Student: A tryptophan sits on a strand of the target, with a binder tyrosine and proline resting against it. The target is an outer membrane protein assembly factor BamE domain-containing protein from Burkholderiales.

Its sequence is: MHAKLDALRRTAPALAATLLLSACAAFSPVTPGMTGDQVAARLGKPTRVLPMGESTRWQYAAGQQAIMVDLDTAGRVTSARQVLNASDFARIEVGLWTRARVQSEFGPPAKVDRVASWPGDIMTYRWREFEDLLFWVYLDQNDVVQRTGQGLDLSRDPPHDRF

The starting minibinder, 65 residues long, is: DYYYYYYYYYYYRYFRRFLRKLYRKNGYRFDDQGFPYLFDDEGYRYYFYYKDGKLYFYIKRIKDD

Tutor: That is target Trp136, under binder Tyr28 and Pro36. Every structure here is computed, and every binding outcome is inferred from those structures rather than measured.

Student: What does the mutant Y8F/Y12F/Y23N/F30Y do?

Tutor: It is predicted to bind worse, so the starting design remains the current lead. Binder Phe8 lacks the hydroxyl that could bond to target Glu131, and Phe12 leaves target Phe163. Binder Asn23 keeps target Leu154 but loses Ser155, while binder Tyr30 packs as before. The blame can't be divided among the swaps.

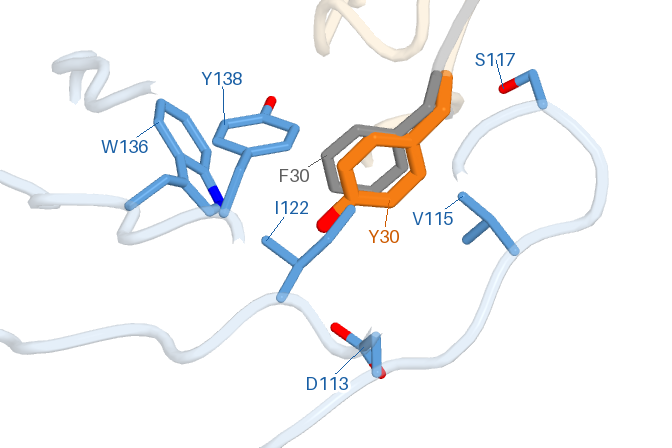
F30Y, with the old side chain gray, the new one orange, and target residues including Val115 and Ile122 blue. Dashes in these pictures mark polar contacts in a single prediction; the text counts only contacts that most of the models share.

Student: And F48S alone?

Tutor: That is predicted to diminish binding greatly. Phe48, on the binder's third strand, lies against target Gly151 and Leu152, and with serine no reliable binding arrangement emerges. Glycine leaves its backbone exposed, and a flat ring probably covers it far better than a small polar group.

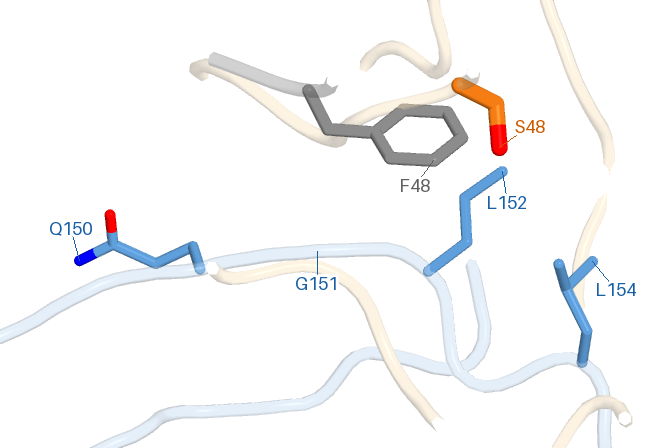
F48S laid onto the earlier pose, near target Gly151 and Leu152.

Student: What about Y50R, on the same strand?

Tutor: It is predicted to boost binding and becomes the current lead. Tyrosine hydrogen-bonds to target Glu129 and touches Gln150. Arginine makes a salt bridge with that glutamate, hydrogen-bonds to target Gln150, and also reaches target Ala86 and Trp127. A long chain with a positive tip seems to suit this partly acidic, partly nonpolar patch.

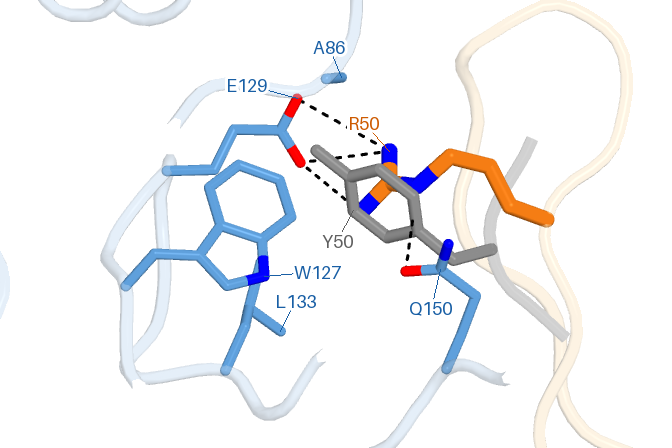
Y50R near target Trp127, Glu129 and Gln150, with the old binder laid onto the new pose.

Student: How does Y6W/Y10E/F48L compare with that?

Tutor: It is predicted to bind far worse. The binder shifts, and its Leu48 holds target Leu152 but loses Gly151, suggesting that hydrophobicity alone may not replace the ring. In the binder's opening loop, Trp6 only grazes the target and Glu10 finds no partner, though either could contribute.

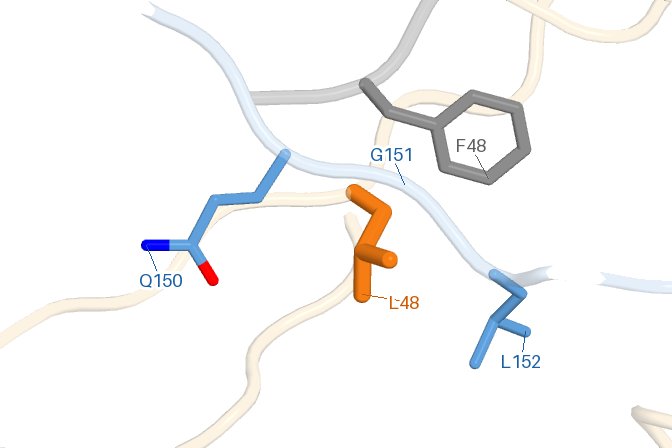
F48L beside target Gln150, Gly151 and Leu152.

Student: And Y10I/R13Y/L19Y?

Tutor: Those swaps are predicted to diminish binding. On the binder's helix, position 13 trades a salt bridge with target Asp161 for contact with Phe163. Binder Tyr19 settles against target Leu154, and binder Ile10 stays free. The added packing may not repay the lost charge pair.

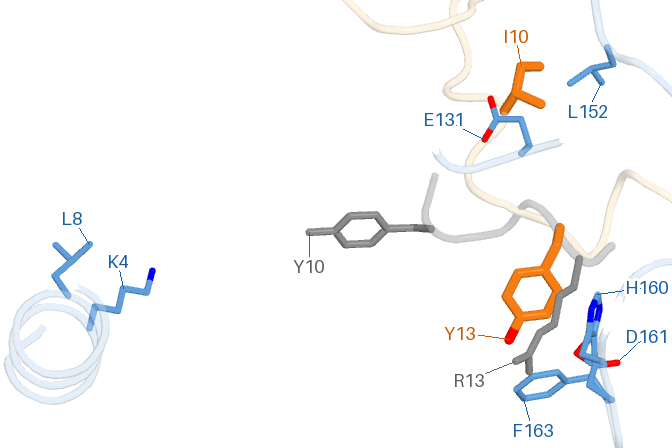
R13Y and Y10I, with target residues including Asp161 and Phe163.

Student: What happens with Y23L/F35D/L55Q?

Tutor: The mutant is predicted to bind much worse. In the current lead, Tyr23 rests on target Leu154 and Ser155, binder Phe35 lies on target Arg147, and binder Leu55 skims the surface. The mutant can't be placed with confidence, so no new contacts explain the loss.

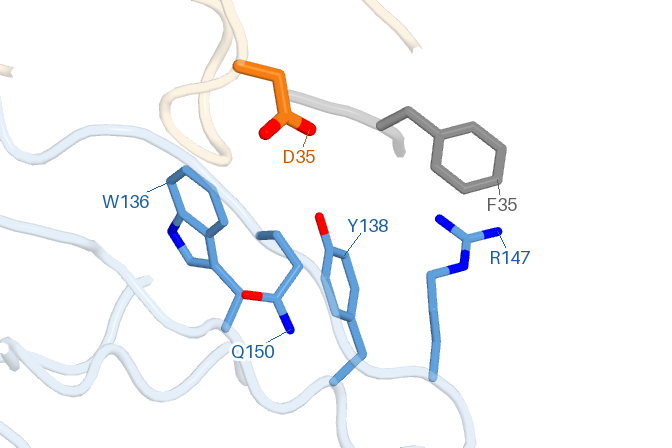
F35D laid onto the earlier pose, near target Tyr138 and Arg147.

Student: What about Y10S/Y11K/Y23F?

Tutor: Predicted binding is about unchanged, and the current lead stays. Binder Phe23 still covers target Leu154 and Ser155, so the hydroxyl appears dispensable. Binder positions 10 and 11 have no lasting target contact before or after.

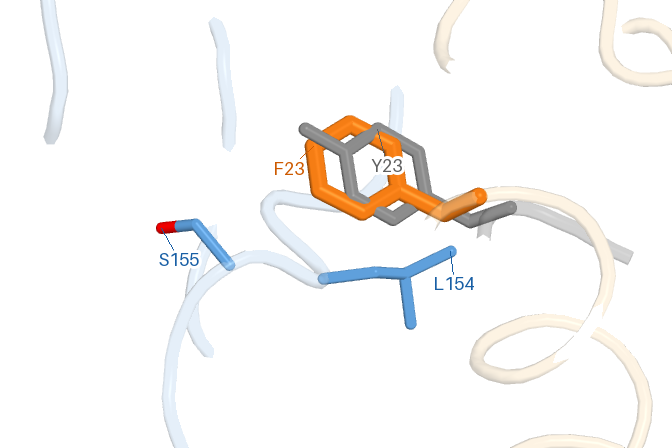
Y23F beside target Leu154 and Ser155.

Student: And R13V/Y14E/R50M?

Tutor: Together they are predicted to diminish binding sharply. Removing the arginines costs the salt bridges to target Asp161 and Glu129, while binder Glu14 gains nothing. Binder Met50 still lies against target Trp127 and Gln150, which hints that charge matters beyond packing.

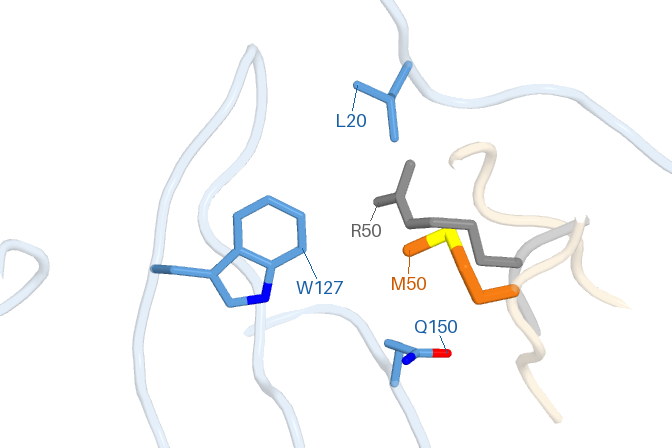
R50M near target Trp127 and Gln150, with the old binder laid onto the new pose.

Student: How does Y10S/Q33N/Y49F fare?

Tutor: It is predicted to bind better, and these swaps join Arg50 in the current lead. Their own contacts don't explain why: binder Ser10 stays free, Asn33 keeps a backbone hydrogen bond to target Arg147, and binder Phe49 still just brushes target Gln150. The gain may come from a shift that sets binder Tyr9 against target Glu129 and Glu131, and binder Phe15 against target Leu5.

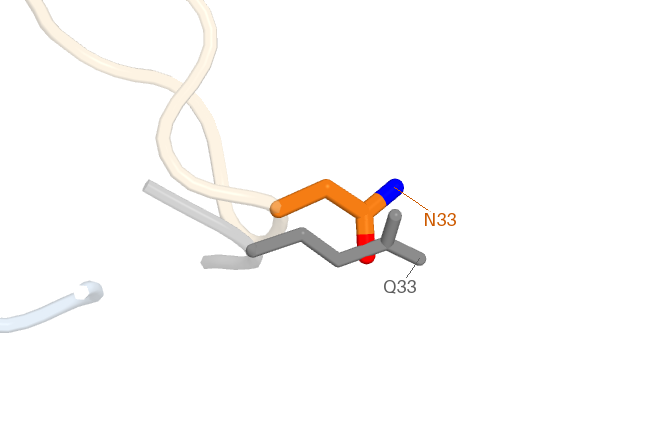
Q33N, with no target residue near enough to draw.

Student: What of Y7D/F30Y/F35E?

Tutor: This mutant is predicted to bind worse, even though binder Glu35 forms a salt bridge with target Arg147. An exposed charge pair may be worth less than a ring lying on that arginine. However, binder Tyr30 also loses target Ile122, and binder Asp7 adds a charge with no target partner, so the cause is uncertain.

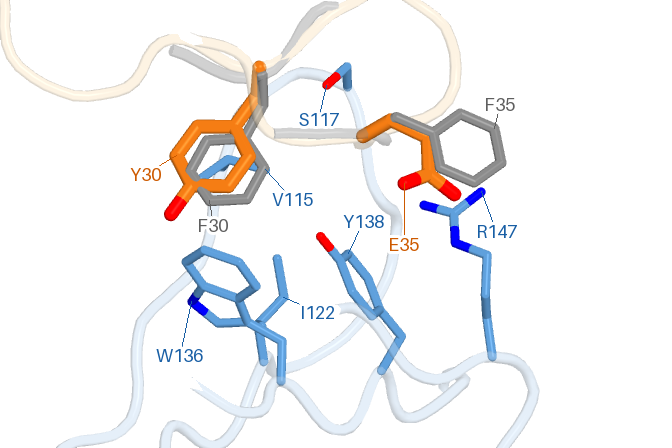
F30Y and F35E, with target residues including Val115, Ile122 and Arg147.

Student: And Y7R/Y12T/Y28Q/R50Y?

Tutor: It is predicted to bind far worse. Tyr28, on the binder's first strand, covers target Leu134, Trp136 and Leu152 and hydrogen-bonds to the backbone of the last, whereas glutamine hardly reaches the tryptophan. Binder Tyr50 gives up the salt bridge, and neither new loop residue engages the target. Two anchors seem to weaken at once.

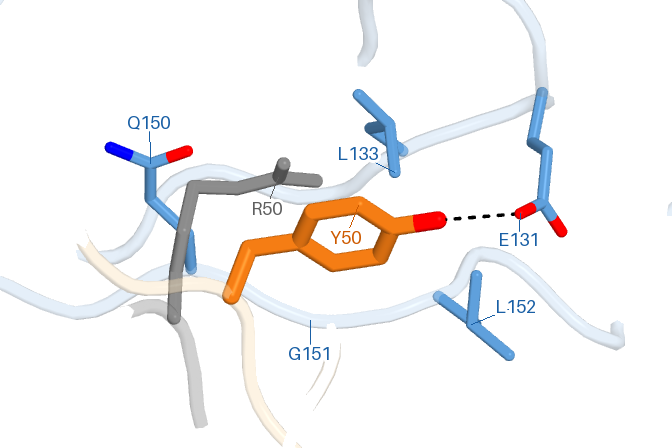
R50Y near target Leu133 and Gln150, with the old binder laid onto the new pose.

Student: What does F30Y do by itself?

Tutor: The swap is predicted to diminish binding greatly. Either ring touches target Val115 and Ile122, so the local contacts don't account for it. The binder does move, taking its Phe15 off target Leu5, which may contribute.

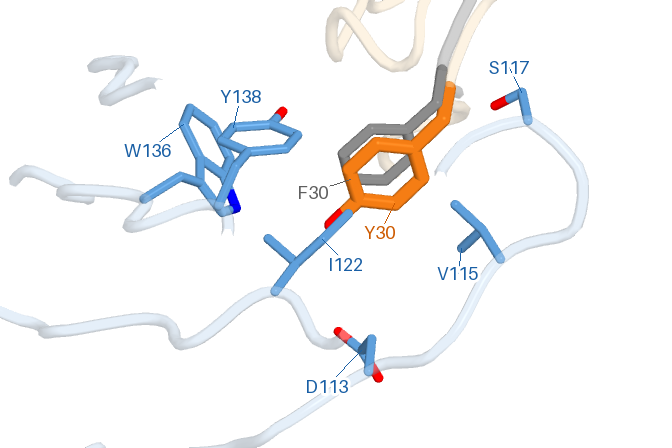
F30Y beside target Val115, Ser117 and Ile122.

Student: And F48S, now in the current lead?

Tutor: Again the mutant is predicted to bind much worse. Serine only skims target Gln150 and Gly151 and lets go of Leu152. The binder shifts, and its Tyr9 leaves target Glu129 and Phe130, so the ring may steady distant contacts too.

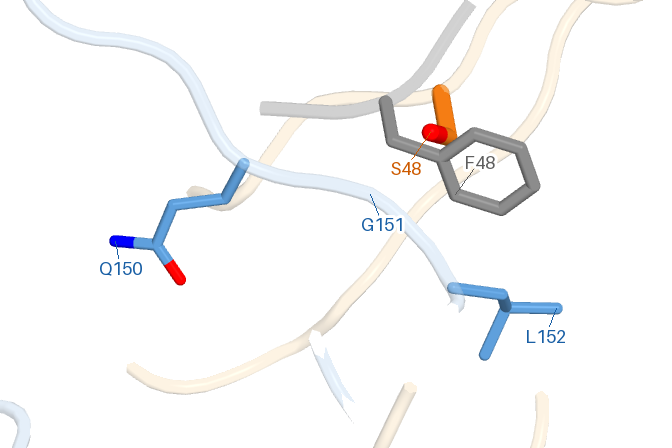
F48S beside target Gln150, Gly151 and Leu152.

Student: What about Y5R/Y28M/F48S/R50Y?

Tutor: That set is predicted to diminish binding severely. Binder Ser48 hydrogen-bonds to the backbone of target Leu152, and binder Tyr50 to target Glu129. Those bonds apparently can't replace the lost ring and salt bridge, especially with binder Met28 scarcely meeting target Trp136. Binder Arg5 finds no partner.

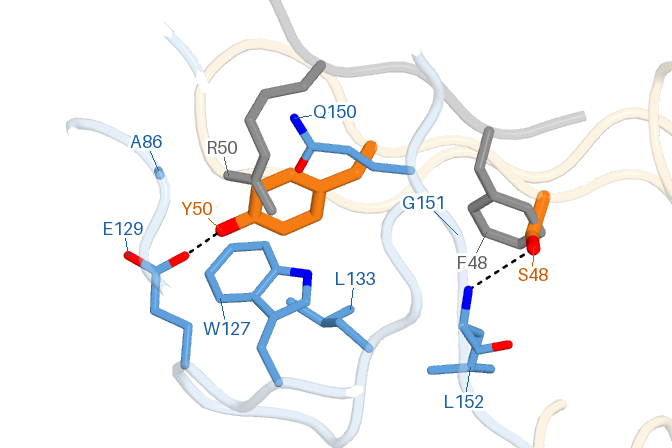
R50Y and F48S, with target residues including Glu129, Gln150 and Leu152.

Student: And G34A/F35L/R50Y?

Tutor: It is predicted to bind far worse, with no dependable pose to inspect. In the current lead, the Gly34 backbone hydrogen-bonds to target Ser117 and Tyr138. A methyl group might disturb that close approach, but binder Phe35 and Arg50 are lost as well.

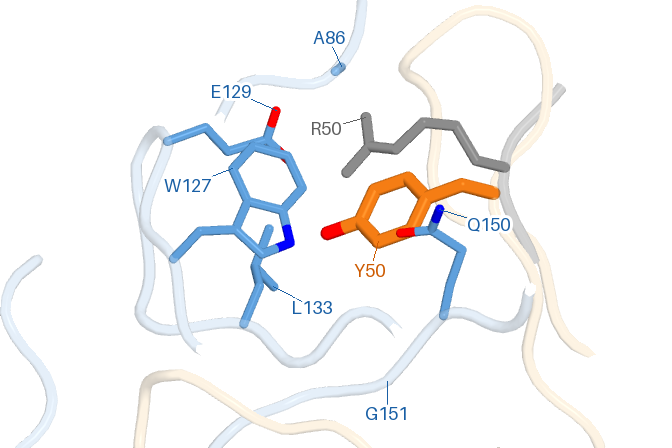
R50Y laid onto the earlier pose, near target Trp127, Glu129 and Gln150.

Student: What does Y6N do?

Tutor: This swap is predicted to diminish binding. In the current lead, loop residue Tyr6 leans on target Leu5, whereas asparagine only brushes target Leu15 and Ala17. Binder Tyr8 also loses target Glu131 and Leu152, so the ring may help position the loop.

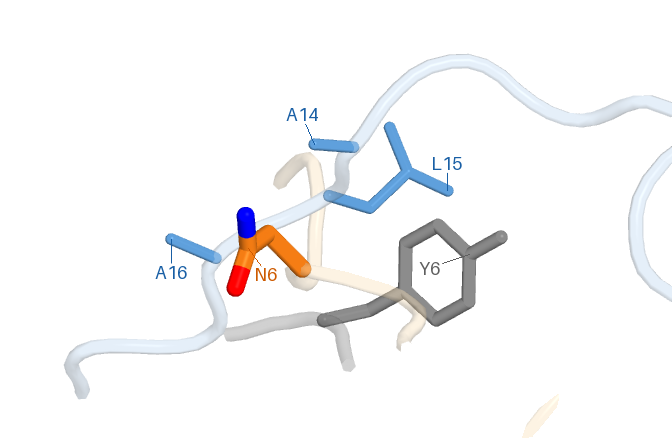
Y6N near target Ala14, Leu15 and Ala16, with the old binder laid onto the new pose.

Student: And Y11K/Y23L/F30Y/D65Q?

Tutor: The combination is predicted to boost binding and becomes the current lead. Binder Leu23 lies along target Leu152, Asp153 and Leu154, giving up Ser155. The pose changes, and binder Arg20 gains a salt bridge to target Glu131 and a hydrogen bond to the target's Asp132 backbone. Binder Tyr30 retains only target Val115, while binder Lys11 and Gln65 stay free. No single swap earns the credit, and since F30Y alone is unfavorable, context seems to matter.

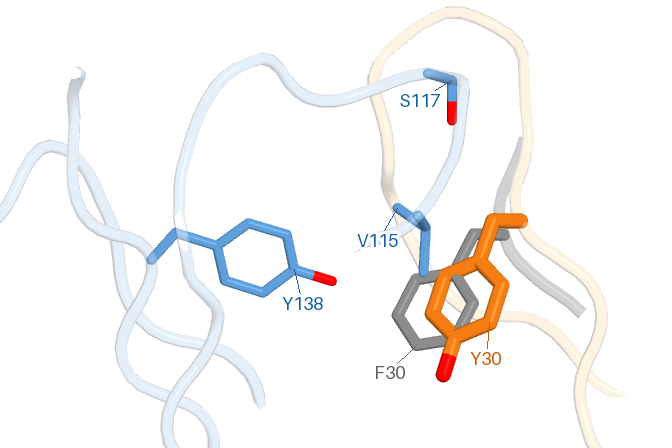
F30Y near target Val115, Ser117 and Tyr138, with the old binder laid onto the new pose.

Student: Which design is best overall?

Tutor: That one, which is predicted to bind far better than the start. It carries Y10S/Y11K/Y23L/F30Y/Q33N/Y49F/Y50R/D65Q.

Its sequence is: DYYYYYYYYSKYRYFRRFLRKLLRKNGYRYDDNGFPYLFDDEGYRYYFFRKDGKLYFYIKRIKDQ

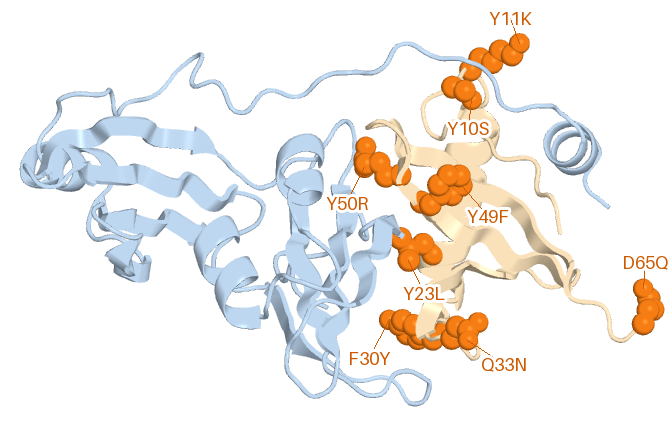
The whole final complex, with the target pale blue, the binder pale orange, and side chains that differ from the start as orange spheres.

Student: So what does this target want from a binder?

Tutor: The predictions most clearly favor phenylalanine at binder position 48, over target Gly151 and Leu152, and arginine at binder position 50, paired with target Glu129. They also prefer tyrosine to asparagine at binder position 6.

With less direct support, they favor binder Tyr28 on target Trp136, binder Gly34 and Phe35 by target Tyr138 and Arg147, and binder Tyr8, Tyr9 and Arg20 at the target's acidic loop. Binder position 23 seems to want a largely nonpolar side chain against target Leu154.

They argue against shrinking the binder's rings at 28 and 48, removing its charge at 50, or putting an acid at 35, and they favor F30Y only together with the swaps that accompany it in the final design.